# Reshaping an antibody Fv against a carrier domain

A phenylalanine sits on a loop at the edge of this binding site, beside a helical face that mixes hydrophobic and charged side chains. The target is a carrier domain-containing protein from Micromonosporaceae. All structures and outcomes here are a model's predictions, plausible but unmeasured.

Target sequence: MTDVFHRVRRVIATVAKIPEADIKPENPVTGLANVDSIVLLEVVARTELELGIEIDEEALFGIATVGEFVTACEQQLAEDEKGDNDGTTTQAAPDRAAGDVLRA

Starting design: VH: EVQLQESGPSLVKPSQTLSLTCSVTGDSDTSSYLNWIRKFPGNKLEYMGYIDYDEFARYNPSLESRISITRDTSKNQYYLQLNSVTTEDTATYFCARSENGIFLAYWGQGTTLTVSS VL: QAVVTQESALTTSPGETVTLTCRSSTGKVFWGDAVNWVQEKPDHLFTGLIGGKDNRKPGVPARFSGSLIGDKAALTITGAQTEDEAIYFCALLRLRGPVFGGGTKLTVL

Predicted structure:
């Protein structure tokens, strides 16, 4: 399983208050215990902070499974690293530096 | 079962900071989200933001530069601050609590704020 | 900001079935079950009715149900009663937060 998958799984487990072991790539996002529309919004927000990315709302339409969500995150990370490498003083990939703004 | 009540000033001058409190009674569920909503004259509702059980907060982007939502778990109270208010912030302010997939399940009675010089 | 459109007013009679709709200017309802319906009665008395697909809050009468019809969210009141006269708001979840419709004033006569 990818590093992104493990990080997203941890976010989901934290927000939904379920064991990480219950979260698999094939699981429907809406089929996870304690997951409603508000929990999904928070998962996206915390995933953005965890990965240092900004997820395009269009990329979320039609996502059904945890694996599909992880793929969307991986694609956004790859696009950011290719498009944003020049001028960046810090590594944005899976570092929490940009993601700690909510604690300020 | 759950009851929410907003409290705070009814009149604030432009450029000041609005501070509101939401007190929650009749429930000890720590997994809920607490939301802030306002209703403008003319019946338009605007979602302002939420705070969750571990103090992660998220805001409407239009307010993000001036809003803060916090909580005191020991008092079961939630706080809204809105900096640099203008007359356009005149509204009735509500807190609302999520429950079991209904994110605006229980509402307070609202508190009306007028911003006037 | 995203525009969520509802009928401005509807009139029905006791015992009739009425359907209120809610749609986004982008033509999509986010995640299909990302809709909340809220009732406002006089003196700012708001209460949640339905969230998610058709998740009715405890204590809300069974005559209230939620559904999706194409790109619209719908609230159906089967056998409307005079106490159902109210303003009904929908809120559609978006990535950056819920967006409310303008509300539908339901008159029951």
């Amino acid at each position: 399983m990818t590093d992104v998958f493990h990080r997203v799984r941890r976010v989901i487990a934290t927000v939904a208050k379920i064991p990480e072991a219950d979260i698999k790539p094939e699981n429907p996002v809406t089929g996870l215990a304690n997951v409603d529309s508000i929990v999904l919004l928070e998962v996206v927000a915390r995933t953005e902070l965890e990965l240092g990315i900004e997820i395009d709302e269009e990329a979320l339409f039609g996502i059904a499974t945890v694996g599909e969500f992880v793929t969307a995150c991986e694609q956004q990370l790859a696009e950011d690293e290719k498009g944003d490498n020049d001028g960046t003083t810090t590594q944005a990939a899976p570092d929490r530096a940009a993601g700690d703004v909510l604690r300020a | 079962e759950v009851q929410l009540q907003e409290s705070g000033p009814s009149l604030v001058k432009p450029s000041q900071t609005l501070s509101l409190t939401c007190s929650v009674t009749g429930d000890s569920d720590t997994s809920s989200y607490l939301n802030w909503i306002r209703k403008f004259p003319g019946n338009k509702l605007e979602y302002m933001g939420y705070i969750d059980y571990d103090e992660f907060a998220r805001y409407n982007p239009s307010l993000e530069s001036r809003i803060s939502i916090t909580r005191d778990t020991s008092k079961n109270q939630y706080y809204l601050q809105l900096n640099s208010v203008t007359t356009e912030d005149t509204a009735t302010y509500f807190c609302a609590r999520s429950e079991n997939g209904i994110f605006l399940a229980y509402w307070g009675q609202g508190t009306t704020l007028t911003v006037s010089s | 900001q995203a525009v969520v459109t509802q009928e401005s007013a509807l009139t029905t009679s006791p015992g009739e079935t009425v359907t209120l709709t809610c749609r986004s200017s982008t033509g999509k309802v986010f995640w299909g079950d990302a809709v909340n319906w809220v009732q406002e009665k006089p003196d700012h008395l708001f209460t949640g009715l339905i969230g998610g697909k058709d998740n009715r809050k405890p204590g809300v009468p069974a005559r209230f149900s939620g559904s999706l019809i194409g790109d619209k969210a719908a609230l159906t009141i089967t056998g409307a009663q005079t106490e159902d006269e109210a303003i009904y708001f929908c809120a559609l979840l978006r990535l950056r937060g819920p967006v409310f419709g303008g509300g539908t004033k339901l008159t029951v006569l």

Numbering is sequential along each chain, not by an antibody scheme. Initially, the heavy chain covers target Ile38, Glu42 and Arg46, while the light chain covers target Leu40, Val44, Leu60 and that phenylalanine, Phe61.

## Step 1

Introducing asparagine in place of heavy-chain Phe56, glutamate in place of light-chain Asp33 and tyrosine in place of light-chain Leu93 lowers predicted affinity.

Heavy-chain Phe56 lies across target Glu42, Ala45, Arg46, Leu49 and Leu102, whereas asparagine only grazes Arg46. The tyrosine gives up target Leu41, and the glutamate finds no lasting partner. Lost hydrophobic packing is the likely cost.

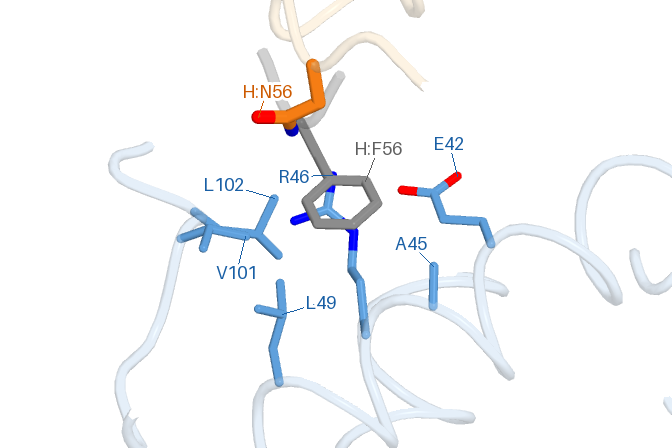
Asparagine (orange) in place of heavy-chain Phe56 (gray), with target residues including Glu42, Arg46 and Leu49 (blue). In every panel, a dashed line is a polar contact in that particular model; the text follows the consensus of the predictions, so the two can differ.

## Step 2

With tryptophan in place of heavy-chain Gly101 and phenylalanine in place of light-chain Gly32, the modelled binder may well bind less avidly.

Both rings reach target Leu41, but the backbone hydrogen bond from heavy-chain Gly101 to target Asp36 disappears. The binder shifts, losing some heavy-chain packing on target Lys17 and Glu42. The added bulk may displace more than it contributes.

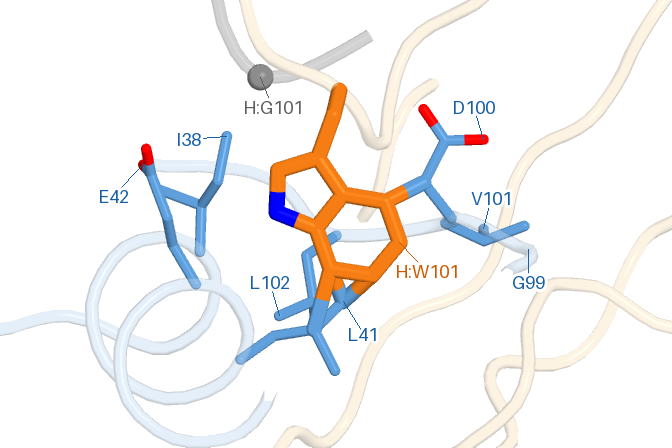
Tryptophan in place of heavy-chain Gly101, with target Ile38, Leu41 and Glu42.

## Step 3

Carrying threonine in place of heavy-chain Ser31 and leucine in place of heavy-chain Gly101, the binder is predicted to bind worse than the running best.

Threonine brushes target Lys17 just as serine does. Leucine loses the backbone bond to target Asp36 and offers only glancing contact, making it the likelier cause.

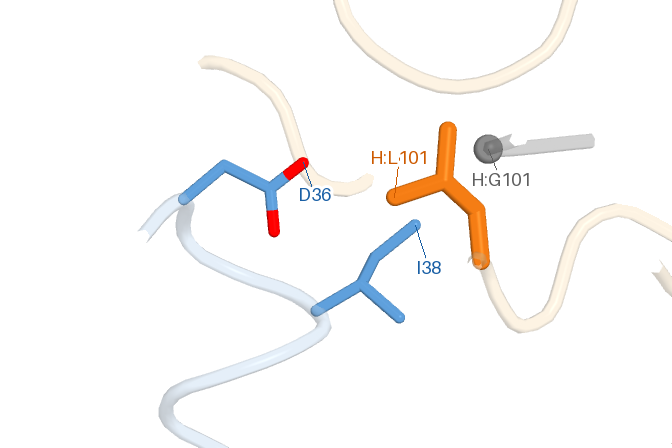
Leucine in place of heavy-chain Gly101, with target Asp36 and Ile38.

## Step 4

Consider isoleucine in place of heavy-chain Tyr33, tyrosine in place of heavy-chain Ser98 and isoleucine in place of light-chain Leu93. Predicted binding stays about the same, and the changes are not kept.

Removing heavy-chain Tyr33 sacrifices packing and a hydrogen bond to target Glu42. The new tyrosine bonds to target Asp36 and rests against Ile38, perhaps compensating. The light-chain isoleucine retains target Leu41.

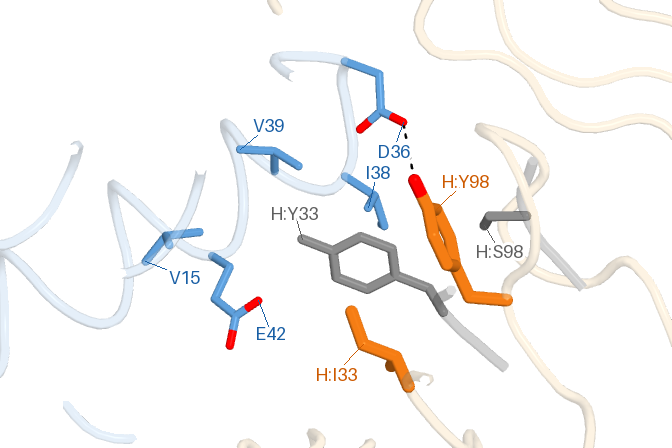
Isoleucine in place of heavy-chain Tyr33 and tyrosine in place of heavy-chain Ser98, with target Asp36, Ile38 and Glu42.

## Step 5

Introducing asparagine in place of heavy-chain Tyr33, threonine in place of light-chain Phe30 and tyrosine in place of light-chain Trp31 sharply decreases predicted affinity.

The variant cannot be placed reliably, so its contacts are unknown. The original light-chain rings cover target Leu40, Val44, Leu60 and Phe61, a greasy surface that smaller, more polar residues probably suit less well.

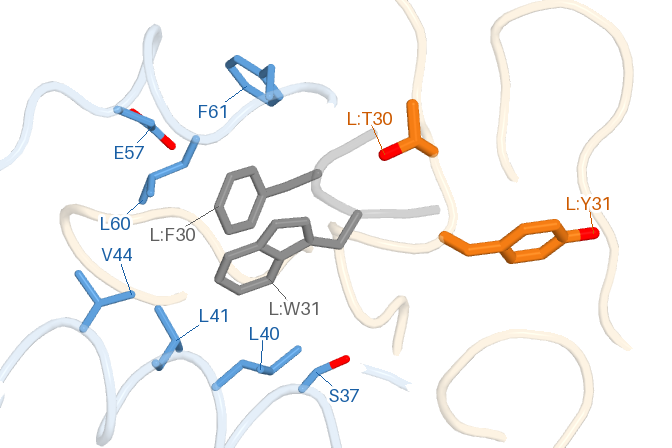
Threonine in place of light-chain Phe30 and tyrosine in place of light-chain Trp31, overlaid on the earlier pose with target Leu40, Val44 and Phe61.

## Step 6

With serine in place of heavy-chain Tyr50, tyrosine in place of light-chain Leu93 and aspartate in place of light-chain Leu95, the binder is expected to bind far less avidly.

No dependable structure emerges. Light-chain Leu95 normally lies against target Val44, Glu57 and Leu60, where aspartate would plausibly face both hydrophobic neighbours and a repelling charge.

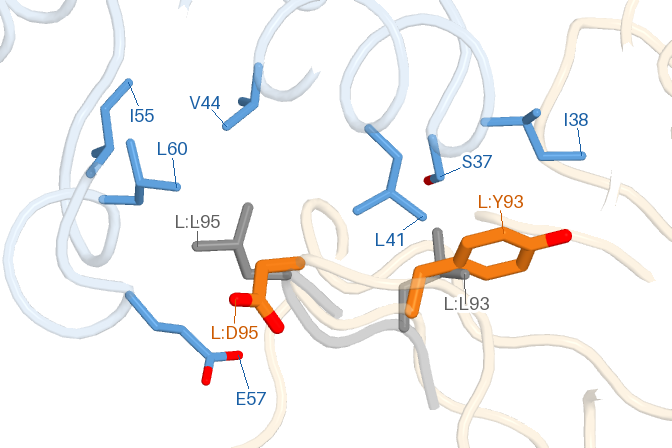
Tyrosine in place of light-chain Leu93 and aspartate in place of light-chain Leu95, overlaid on the earlier pose with target Leu41, Val44 and Glu57.

## Step 7

Carrying asparagine in place of heavy-chain Tyr53 and arginine in place of light-chain Leu93, the binder is computed to bind far worse than the running best.

Asparagine loses the tyrosine's contact with target Lys17 and its hydrogen bond to the target's Thr14 backbone. Arginine still meets target Leu41 in a shifted pose, but its charge probably sits poorly there.

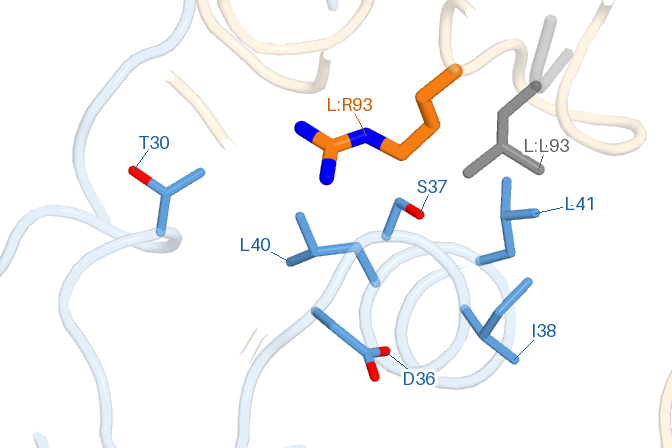
Arginine in place of light-chain Leu93, with target Ser37, Leu40 and Leu41.

## Step 8

Take arginine in place of both heavy-chain Asn100 and Ile102, with proline in place of light-chain Ala34. Together they greatly help predicted binding, and this becomes the running best.

All three original residues merely skim the target. Now heavy-chain Arg100 lies against target Asn34 and Lys17, despite the lysine's like charge, and the proline meets target Thr30. Heavy-chain Arg102 only grazes target Asp36. As the binder resettles, heavy-chain Tyr50 gains target Ile38, heavy-chain Glu64 gains target Val101, and heavy-chain Arg58 trades its salt bridge with target Glu48 for contact with Leu102. The benefit may lie in this overall repositioning; no single change can be credited.

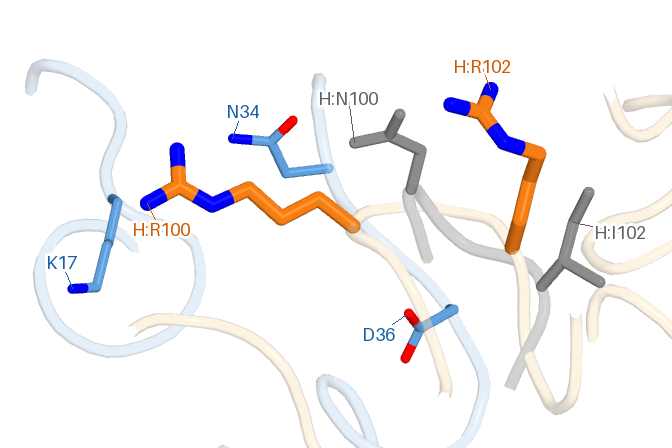
Arginine in place of both heavy-chain Asn100 and Ile102, with target Lys17, Asn34 and Asp36.

## Step 9

Introducing isoleucine in place of heavy-chain Tyr59 and tyrosine in place of light-chain Trp31 reduces computed affinity.

In the running best, light-chain Trp31 nestles among target Val29, Leu40, Val43, Val44, Ile63, Ala64 and Phe69. Tyrosine only brushes target Ser37 and Leu40, and the backbone bond between light-chain Val29 and target Gly62 breaks. Heavy-chain Tyr59 has little contact to lose, so the vacated pocket probably matters more.

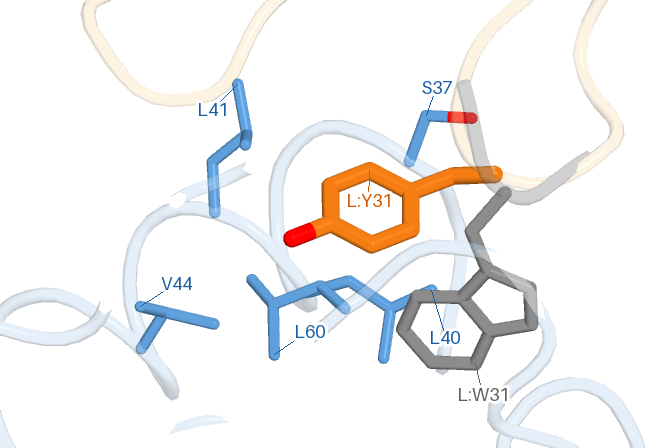
Tyrosine in place of light-chain Trp31, with target Leu40, Val44 and Leu60.

## Step 10

With histidine in place of heavy-chain Tyr50, tryptophan in place of heavy-chain Phe103 and valine in place of light-chain Pro98, the modelled binder may well bind far less avidly.

Histidine loses the tyrosine's packing against target Ile38 and hydrogen bond to target Glu42. Tryptophan keeps target Ile38 but not Ser37, and valine makes no stable contact. New salt bridges to target Glu54 and Glu57 apparently cannot offset the disturbed fit.

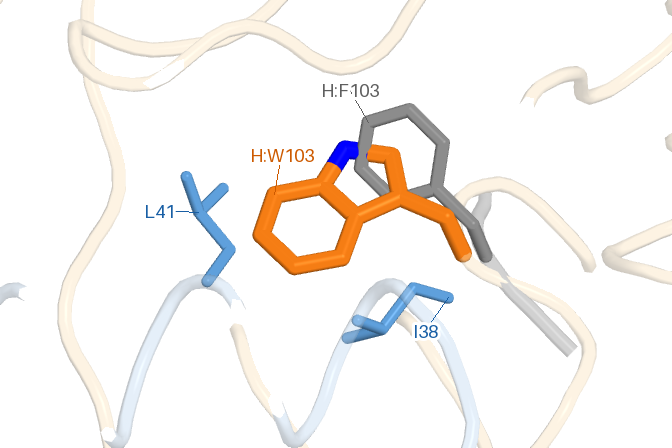
Tryptophan in place of heavy-chain Phe103, with target Ile38 and Leu41.

## Step 11

Carrying arginine in place of heavy-chain Tyr53, glutamate in place of heavy-chain Ala57 and serine in place of light-chain Asn36, the binder is predicted to bind far worse than the running best.

Arginine brings positive charge near target Lys17. Glutamate loses alanine's backbone bond to target Asp100, and serine, perhaps too short, loses the hydrogen bond to target Ser37. Each could contribute.

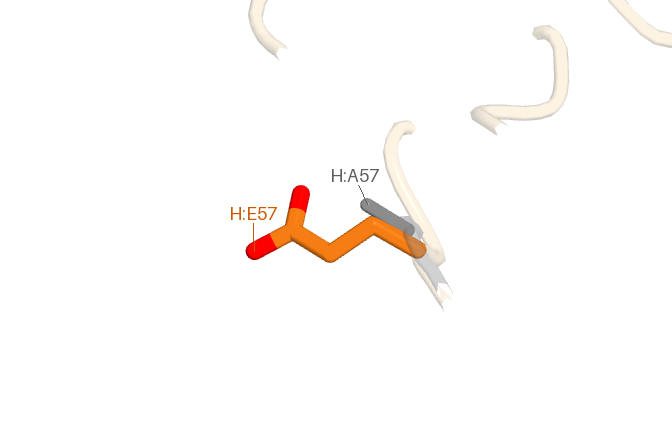
Glutamate in place of heavy-chain Ala57, with no target residue near enough to draw.

## Step 12

Consider three light-chain changes: glutamine in place of Asn36, histidine in place of Arg94 and isoleucine in place of Leu95. They hurt predicted binding.

Glutamine also loses the bond to target Ser37, suggesting that asparagine's length matters. Histidine contacts target Glu57 instead of Phe61, and isoleucine exchanges target Leu60 for Ile55. The shifted light chain seems to hold that target loop less well, although light-chain Phe30 gains helix contacts.

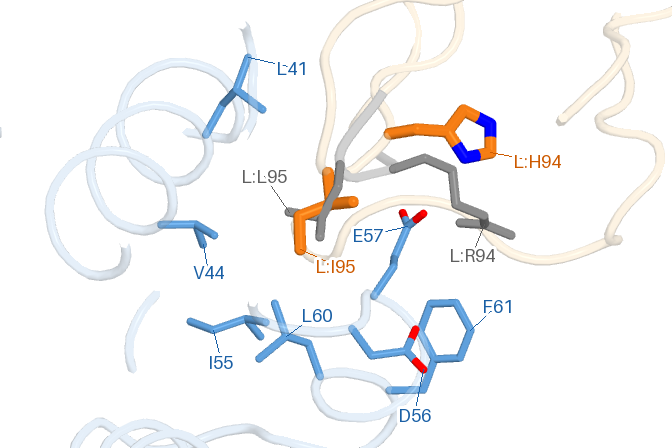
Histidine in place of light-chain Arg94 and isoleucine in place of light-chain Leu95, with target Glu57, Leu60 and Phe61.

## Step 13

Introducing phenylalanine in place of heavy-chain Gly101 and alanine in place of light-chain Lys28 greatly decreases predicted affinity.

Phenylalanine keeps the backbone bond to target Asp36 but loses the one to target Asn34, which may depend on glycine's flexibility. Alanine still touches target Phe61 but cannot replace lysine's salt bridge with target Glu58.

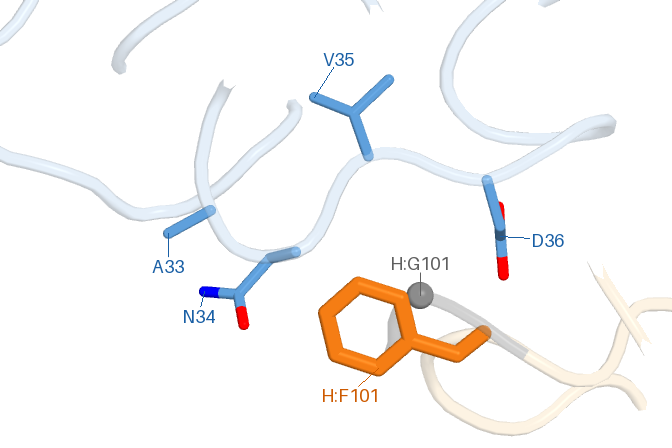
Phenylalanine in place of heavy-chain Gly101, with target Asn34, Val35 and Asp36.

## Step 14

With lysine in place of heavy-chain Arg100 and serine in place of light-chain Phe30, the binder is expected to bind much less avidly.

Lysine leaves target Lys17 but stays against target Asn34, adding a hydrogen bond. Serine surrenders nearly all the ring's contact with target Leu60 and Phe61, which looks like the greater loss.

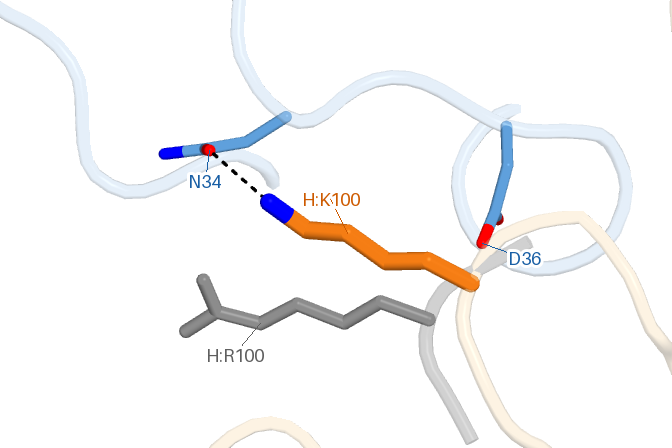
Lysine in place of heavy-chain Arg100, with target Asn34 and Asp36.

## Step 15

Carrying asparagine in place of heavy-chain Tyr33 and threonine in place of heavy-chain Asp52, the binder is predicted to bind better than the running best, and both changes are kept.

Asparagine preserves contact with target Ile38 and hydrogen-bonds to target Glu42. Threonine swaps a salt bridge with target Arg46 for a hydrogen bond, probably relieving repulsion from target Glu42. The same asparagine appears in step 5, suggesting that the loss there comes from its companion changes or the earlier pose.

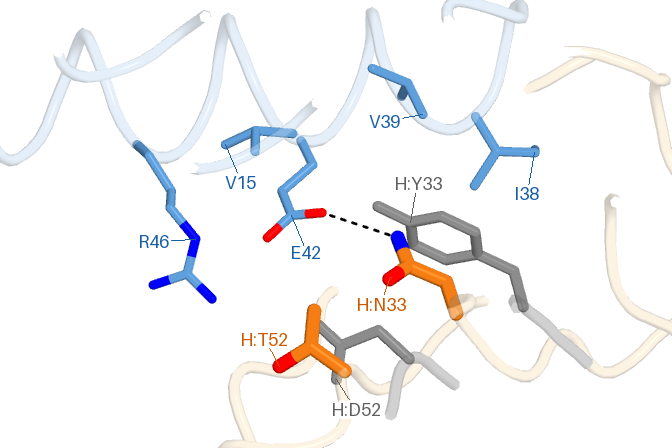
Asparagine in place of heavy-chain Tyr33 and threonine in place of heavy-chain Asp52, with target Ile38, Glu42 and Arg46.

## What this target wants

The best design combines steps 8 and 15 and is predicted to bind far better than the start, with a confidently modelled interface.

Final design: VH: EVQLQESGPSLVKPSQTLSLTCSVTGDSDTSSNLNWIRKFPGNKLEYMGYITYDEFARYNPSLESRISITRDTSKNQYYLQLNSVTTEDTATYFCARSERGRFLAYWGQGTTLTVSS VL: QAVVTQESALTTSPGETVTLTCRSSTGKVFWGDPVNWVQEKPDHLFTGLIGGKDNRKPGVPARFSGSLIGDKAALTITGAQTEDEAIYFCALLRLRGPVFGGGTKLTVL

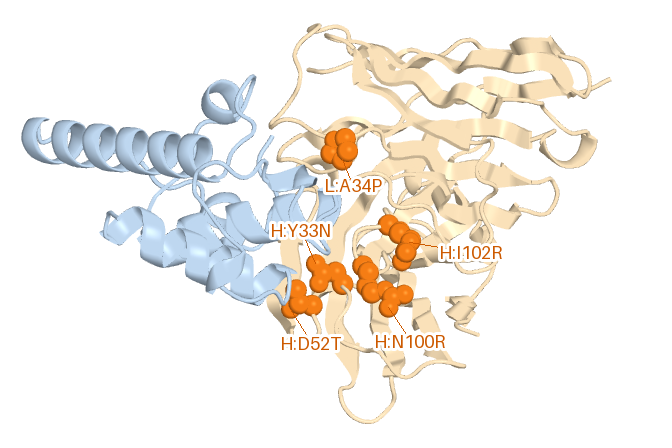
The final complex, with the target pale blue, the binder pale orange and side chains differing from the start as orange spheres.

Since every step bundles changes, preferences at individual positions are inferences. On the hydrophobic face, the predictions favor light-chain Trp31 in the pocket around target Leu40 and Phe69, light-chain Phe30 against target Leu60 and Phe61, and aliphatic residues at light-chain 93 and 95. Heavy-chain Tyr50, Phe56 and Phe103 supply aromatic cover along the helix.

Among polar contacts, they favor neutral hydrogen-bonding residues at heavy-chain 33 and 52 facing target Glu42 and Arg46, light-chain Asn36 for target Ser37, and light-chain Lys28 for target Glu58. They also favor keeping heavy-chain Arg100, heavy-chain Arg102 and light-chain Pro34 together.

The predictions disfavor bulk at heavy-chain Gly101, charged or small polar residues on the hydrophobic face, and shifts that break the backbone bond between light-chain Val29 and target Gly62, a loss shared by steps 9 through 14.